User: My target is a DUF721 domain-containing protein from Candidatus Amoebophilus, possibly just one domain of it. Where does my nanobody sit?

Target sequence: MYHREPTAINQLVKKLIEQSPHRHKLEEASIIDAWYRIMPTIVKRRTEQIYVRQNKVFVKLNSAPLRQELQNTKHQILKMLQPYVIDYTIVDILFTV

Starting nanobody: EVQLVESGGGLVQTGGSLRLSCTASGSISSFFIMGWYRQVPGTQYELVAGIISEDDPDYEDSVKGRFTISRDNAKNTLYLQMNSLKPEDTGMYYCAGINFRLIKTSWGQGTQVTVSS

In silico complex, binder last:
Amino acid sequence: MYHREPTAINQLVKKLIEQSPHRHKLEEASIIDAWYRIMPTIVKRRTEQIYVRQNKVFVKLNSAPLRQELQNTKHQILKMLQPYVIDYTIVDILFTV
Amino acid sequence: EVQLVESGGGLVQTGGSLRLSCTASGSISSFFIMGWYRQVPGTQYELVAGIISEDDPDYEDSVKGRFTISRDNAKNTLYLQMNSLKPEDTGMYYCAGINFRLIKTSWGQGTQVTVSS
């Protein structure tokens, strides 16, 4: 009989990940992956650097009009990114050139 | 809801030219990013050309130098000038627009481009 109790084992693994001292780095990597997964190709090609620090996302762009627009719509961008992390609140996103 | 409608597709010989147009039922200024995508049946959609605002274009390498995207907000129209057409440019061409304020992407129904040998 193939019967697995994935809930009990998966819950233990999730709990160990949630307690890991490296959990913030895993969530930060998930945010960066989400950016490259959900953004339009032209936005990704204009992205020179993206990193996370102190629960803030920093995006360096090589297009001033794109930077201006994303900065003006940053609350919508945050809303698009937040579902891709579990227990990690993205408090801000900042766009630079 | 803003609707996008493409026109200007057709059958053309290798080396020929076509100009695609995409007209919006509302203002295209609501789309910060617009672009042209193409699909050969059985494949994924691919970006052909995009434009940020009215003056920051981006092109796939295979069309660079041959295609020109442009956008005229006053005429409410996005264009794709396609020169030096090749058989591999054959496909259904779609206009798309992205509104970050509404978190919305709008698509047209497409126009067929067929390039014969």
């Amino acid at each position: 009989m193939y019967h697995r109790e994935p809930t009990a084992i998966n819950q233990l693994v999730k709990k160990l990940i949630e307690q890991s001292p490296h959990r913030h780095k895993l969530e930060e990597a998930s945010i960066i992956d989400a950016w490259y997964r959900i953004m339009p190709t032209i936005v990704k090609r204009r992205t020179e650097q993206i990193y996370v620090r102190q629960n803030k996302v920093f995006v360096k762009l090589n297009s001033a009009p794109l930077r201006q627009e994303l900065q003006n719509t940053k609350h919508q961008i945050l809303k698009m990114l937040q579902p891709y992390v579990i227990d990690y609140t993205i408090v801000d996103i900042l766009f630079t050139v | 809801e803003v609707q996008l409608v493409e026109s200007g597709g057709g059958l053309v010989q290798t080396g020929g030219s076509l100009r695609l147009s995409c007209t919006a039922s509302g203002s295209i200024s609501s789309f910060f990013i617009m672009g042209w995508y193409r699909q050969v049946p059985g494949t994924q959609y691919e970006l052909v050309a995009g434009i940020i605002s009215e003056d920051d274009p981006d092109y796939e390498d295979s069309v660079k130098g041959r295609f020109t995207i442009s956008r005229d907000n006053a005429k409410n129209t996005l264009y794709l000038q396609m020169n030096s057409l090749k058989p591999e440019d054959t496909g259904m061409y779609y206009c798309a627009g992205i509104n970050f304020r509404l978190i919305k992407t709008s698509w047209g129904q497409g126009t067929q481009v067929t390039v014969s040998s």

Reply: It covers two mostly helical stretches of the target: M39 to R46, and a longer one running from S63 through P65, L66, E69, L70 and T73 to Q76, I77 and M80. Numbering is sequential along each chain, with no antibody scheme. Every structure and binding effect here, however plausible, is a prediction and not a measurement. Each variant is compared with the reference, the best design so far, beginning with your starting nanobody.

User: Do F32→E, G50→D and D56→T make the binder stick better?

Reply: No, predicted binding is far worse, and the variant has no reliable placement. In the reference, binder F32 in CDR1 rests against target P65, L66 and E69. In CDR2, G50 grazes target I42, while D56 forms a salt bridge with R46 and a hydrogen bond to S63. An acid beside E69 could be repelled, and threonine cannot form the salt bridge, but the causes are inseparable.

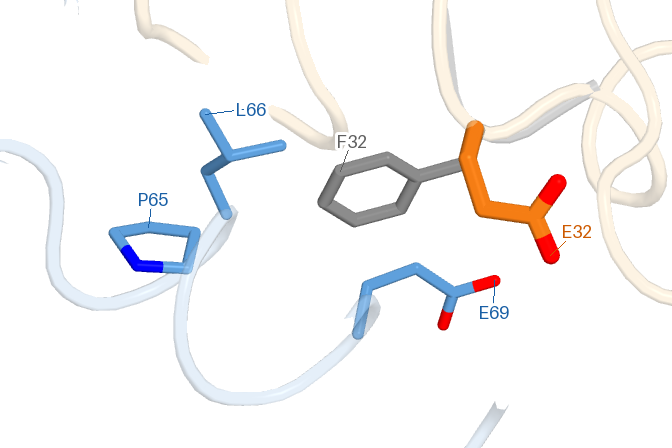
F32→E, laid onto the earlier pose near target P65, L66 and E69, with the old side chain gray, the new one orange and the target blue. Only one of the repeated predictions is pictured each time, with dashes for its possible hydrogen bonds; the text goes by what most predictions agree on, which may be fewer bonds.

User: Is the interaction likely to be reinforced by I103→M?

Reply: No, it is predicted to be undermined. Binder I103 in CDR3 lies against target Q76, K79 and M80, and methionine loses K79. Binder F100 also trades target P40 and I77 for E69, and R101 loses its backbone hydrogen bond to Q76, suggesting that the loop settles less well here.

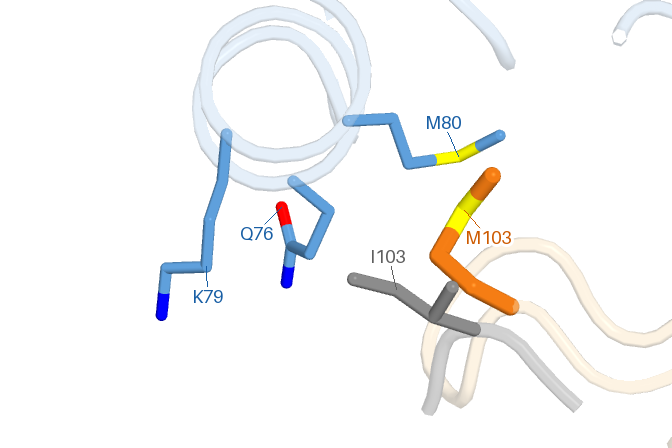
I103→M beside target Q76, K79 and M80.

User: State whether I33→M, P57→Y and F100→I are favourable or unfavourable for binding.

Reply: Strongly unfavourable, as modelled. Binder M33 extends from target I42 to V43 and L66, and Y57 keeps the backbone hydrogen bond to R46. However, I100 gains target E69 while losing T73 and I77, and R101's bond to Q76 disappears. Losing the broad aromatic ring may matter, though it is not tested alone.

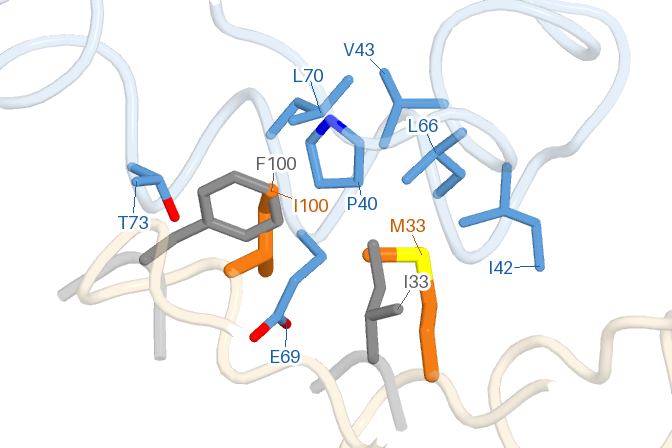
F100→I and I33→M among target P40, I42, V43, L66, L70 and T73.

User: Do P57→K and Y59→L make it stick better?

Reply: Yes, predicted binding improves, and this variant becomes the reference. Both CDR2 positions have little contact afterwards: K57 only skims target I42 and R46, where proline had a backbone hydrogen bond, and L59 loses tyrosine's faint touch on R45. Binder I33 picks up target P40, but the contacts do not really explain the gain.

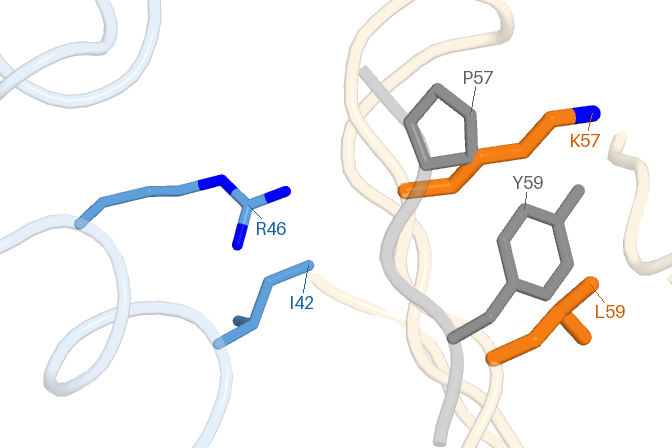
P57→K and Y59→L near target I42 and R46.

User: Are E54→P, I98→H and I103→M likely to reinforce the interaction?

Reply: Yes, it is likely reinforced, and these substitutions carry forward too. Binder position 54 stays off the target, and H98 meets target P40 as isoleucine did. M103 gives up K79 but now spans target M39, Q76, I77 and M80, a largely nonpolar patch suited to a flexible chain. Since methionine alone fared worse earlier, its value may depend on its surroundings, or the other substitutions may supply the gain.

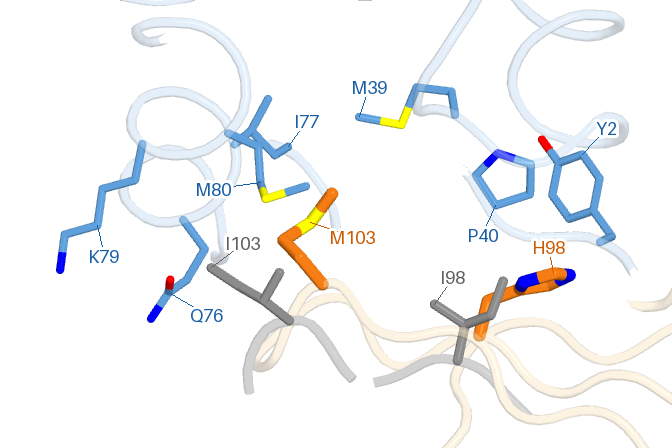
I103→M and I98→H with target M39, P40, Q76, I77 and M80.

User: Are D58→Y and M103→E favourable or unfavourable?

Reply: Very unfavourable in the prediction. Binder Y58 leans on target I42, R45 and R46 but forfeits aspartate's salt bridge with R46. E103 keeps target Q76 and M80 while losing M39 and I77. Removing a paired charge and placing a new one by nonpolar residues could both be costly.

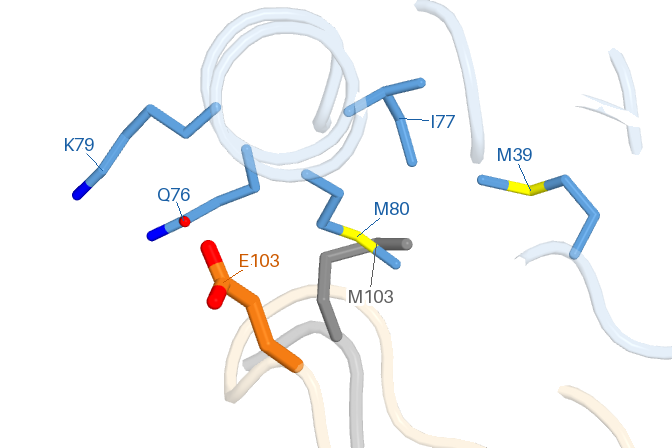
M103→E near target M39, Q76, I77, K79 and M80.

User: Does S30→R make the binder stick better?

Reply: No, predicted binding stays roughly where it was, so the reference stands. Neither serine nor arginine at this CDR1 position engages the target consistently, so the charge presumably finds no partner. Binder I52 slips off target L66 without evident cost.

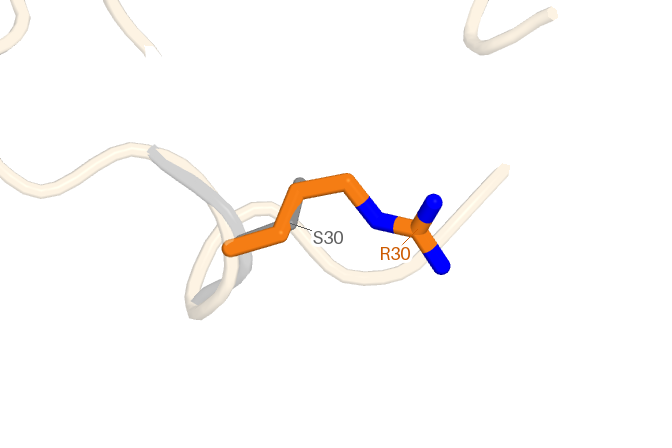
S30→R, with no target residue close enough to draw.

User: Would F32→N, D56→S and L59→I reinforce the interaction?

Reply: No, it is likely undermined, and severely. Binder N32 hydrogen bonds to target E69 but abandons P65 and L66. S56 touches P65 in place of aspartate's links to R46 and S63, and I59 stays clear of the target. The new hydrogen bond apparently cannot repay the lost nonpolar contact and charge pairing.

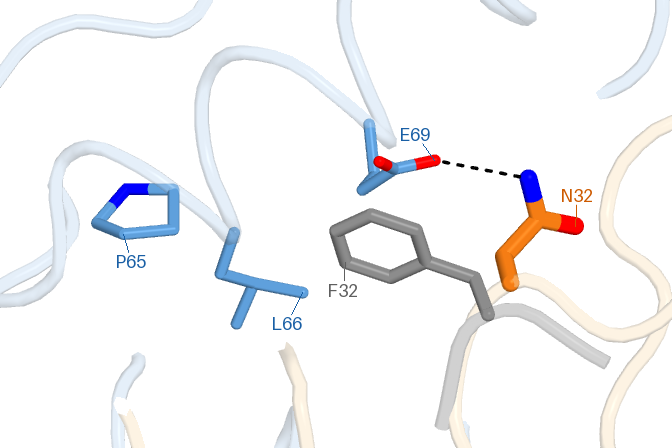
F32→N beside target P65, L66 and E69.

User: State whether I33→F and H98→W are favourable or unfavourable.

Reply: Markedly unfavourable by prediction, with no dependable bound arrangement. In the reference, binder I33 meets target I42 and H98 meets P40. Enlarging both may overcrowd this part of the surface, though no trustworthy structure confirms that.

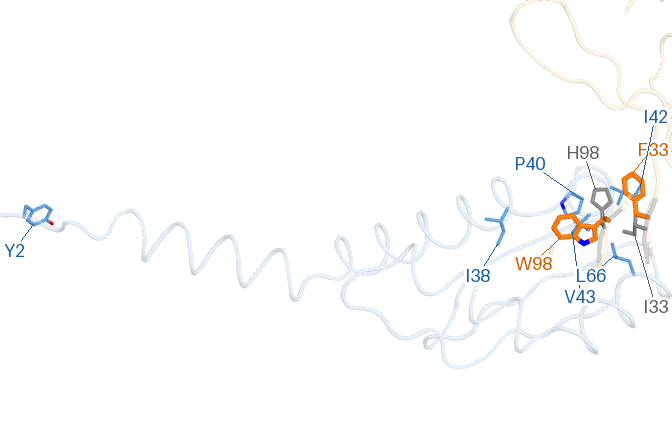
I33→F and H98→W around target P40, I42, V43 and L66.

User: Does L102→T help it stick?

Reply: Yes, computed binding improves, making this the reference. Neither side chain at this CDR3 position holds a lasting contact with the target. Nearby, binder F100 shifts from target P40 to L66, while I33 regains P40. The benefit seems indirect, perhaps because a smaller, more polar residue lets the loop settle differently.

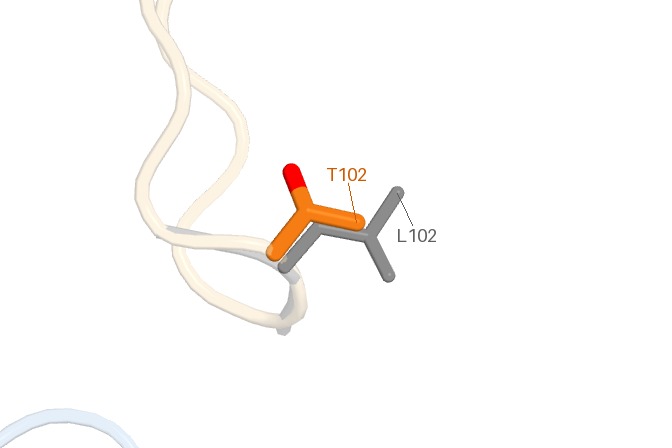
L102→T, with no target residue near enough to show.

User: Is the interaction likely to be reinforced by F32→V, F100→W and T105→I?

Reply: No, it is predicted to be badly undermined, and no convincing complex emerges. In the reference, binder F32 covers target P65 and E69, F100 nestles among V43, L66, E69, L70 and T73, and T105 brushes P40. Valine may be too short and tryptophan too bulky, but neither is isolated.

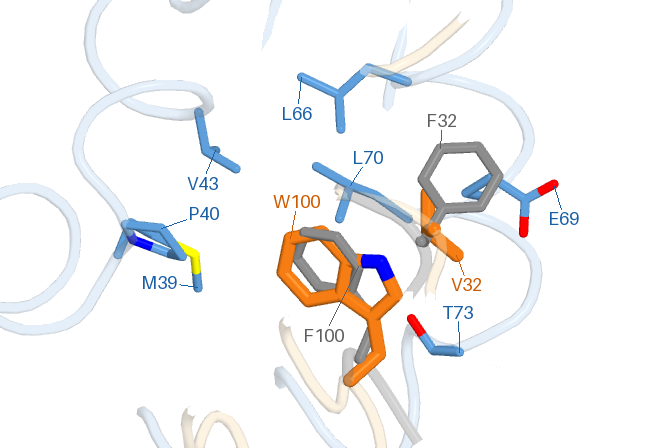
F100→W and F32→V near target V43, L66, E69, L70 and T73.

User: Is D58→N favourable or unfavourable?

Reply: Strongly unfavourable, according to the prediction. Binder N58 touches target I42 and hydrogen bonds to R45, but the salt bridge with R46 is gone. Asparagine is nearly the same shape as aspartate and nothing else is substituted, so this is good evidence that the negative charge matters.

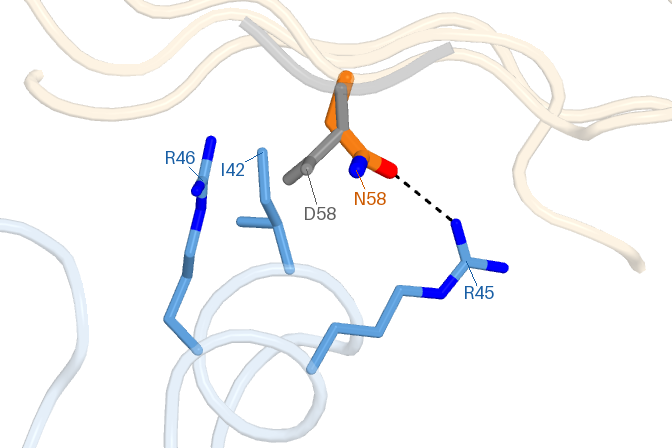
D58→N beside target I42, R45 and R46.

User: Do I52→V and F100→V make the binder stick better?

Reply: No, predicted binding is much worse. Binder I52 sits against target I42, R46 and L66, whereas valine only skims the surface. V100 keeps E69 and L70 and makes a backbone hydrogen bond to T73, but loses V43 and L66. New salt bridges, from binder D58 to R45 and R101 to E69, do not rescue it, which suggests that nonpolar bulk counts for more here.

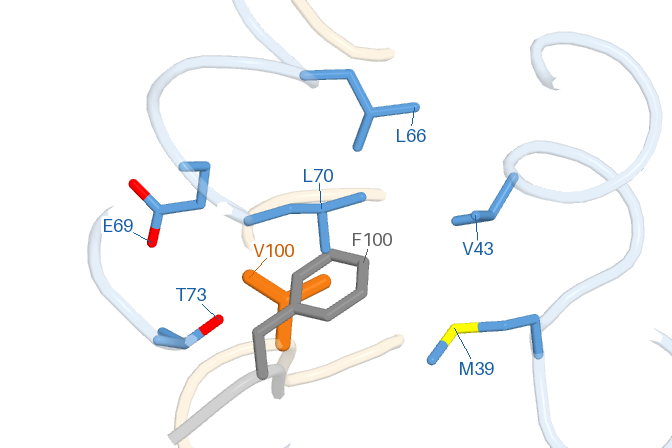
F100→V among target V43, L66, E69, L70 and T73.

User: Are I52→Y and D58→E likely to reinforce the interaction?

Reply: No, it is likely undermined. Binder E58 pairs with both target R45 and R46, and Y52 keeps I42 and L66 but loses R46. Meanwhile binder D56 loses its links to R46 and S63, and K57 its backbone hydrogen bond to R46, which the reference makes. The larger side chains may displace the rest of CDR2 even though the charge survives.

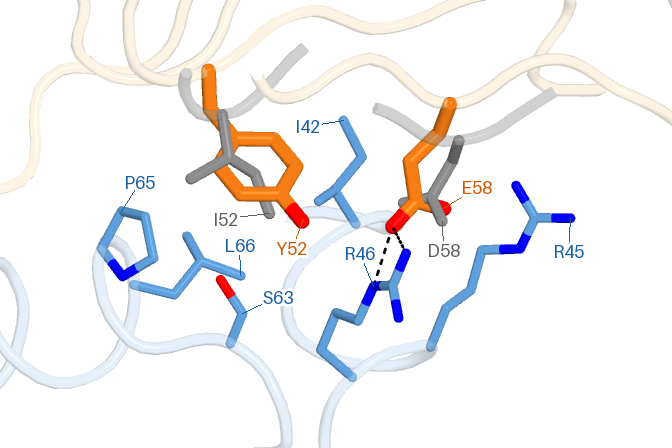
I52→Y and D58→E near target I42, R45, R46, S63 and L66.

User: State whether F32→I, I52→K and F100→S are favourable or unfavourable.

Reply: Heavily unfavourable as computed, and the binder's position becomes uncertain. The reference residues together cover target I42, V43, P65, L66 and L70. The variant removes both aromatic rings and puts lysine near target R46, any of which could unsettle the interface.

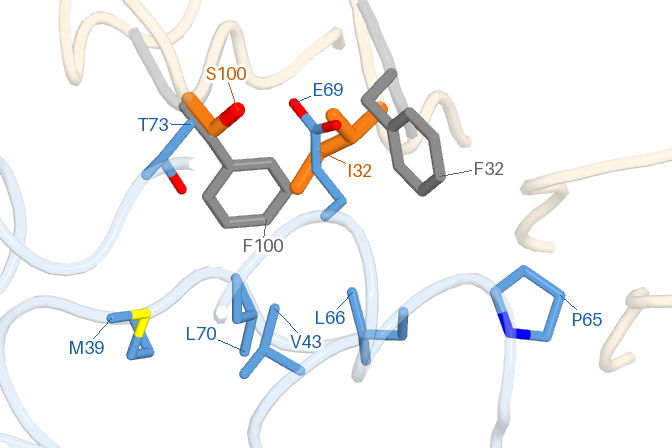
F100→S and F32→I, laid onto the earlier pose near target V43, P65, L66, E69 and L70.

User: Do S53→Y, L59→K and H98→Y make it stick better?

Reply: No, predicted binding falls sharply. Binder position 53 still only grazes target P65, K59 makes no lasting contact, and Y98 meets P40 as histidine did. Binder I33 loses P40, perhaps crowded by the larger ring, but these small changes do not explain so large a drop.

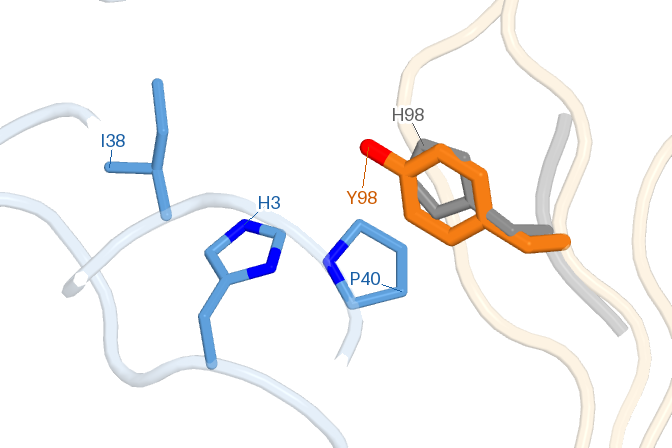
H98→Y near target H3, I38 and P40.

User: Would G50→R, I51→L and F100→V reinforce the interaction?

Reply: No, it is likely undermined to a large degree, with no credible docking. Binder G50 and I51 lie just within reach of target I42. Arginine may lack room there and would add positive charge near the target's arginines, while valine again removes the F100 ring. The blame cannot be apportioned.

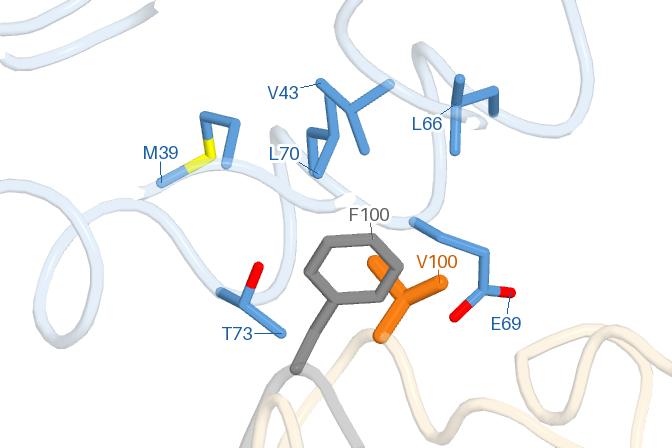
F100→V with target M39, V43, L66, E69, L70 and T73.

User: Which design comes out best overall?

Reply: The reference carrying E54→P, P57→K, Y59→L, I98→H, L102→T and I103→M. Its predicted binding is far better than the starting nanobody's, and its interface is modelled with confidence.

Its sequence: EVQLVESGGGLVQTGGSLRLSCTASGSISSFFIMGWYRQVPGTQYELVAGIISPDDKDLEDSVKGRFTISRDNAKNTLYLQMNSLKPEDTGMYYCAGHNFRTMKTSWGQGTQVTVSS

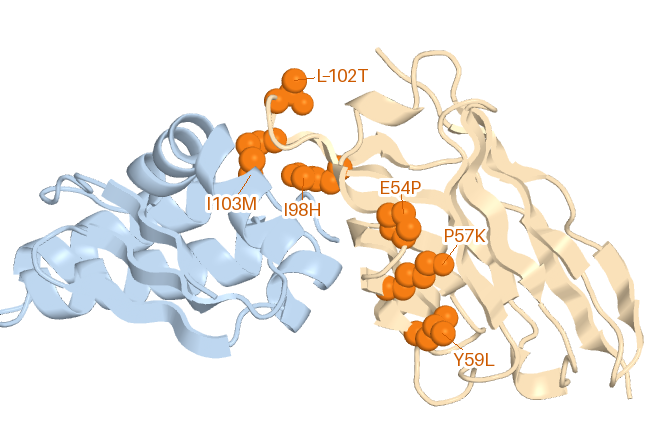
The whole final complex, with the target pale blue, the binder pale orange and side chains that differ from the start as orange spheres.

User: What does this target want from a binder?

Reply: The predictions favor nonpolar coverage bordered by acids. Binder F100 fits among target V43, L66, E69, L70 and T73, and F32 covers P65 and E69. Medium-sized aliphatic residues, I33, I52 and framework L47, surround target I42. Every variant replacing F32, I33, I52 or F100 fares worse, although always alongside other substitutions.

Target R46 is best met by binder D56 and D58, with the clearest evidence for D58, plus the backbone of K57. Binder H98 against target P40 and M103 across M39, Q76, I77 and M80 complete the interface, though methionine succeeds only in combination. Positions away from the contact can matter too, as T102 shows.

The predictions argue against neutralizing D58 and, less directly, against removing D56, resizing the phenylalanines, putting larger rings at 33, 52 or 98, or adding charge at 50, 52 or 103.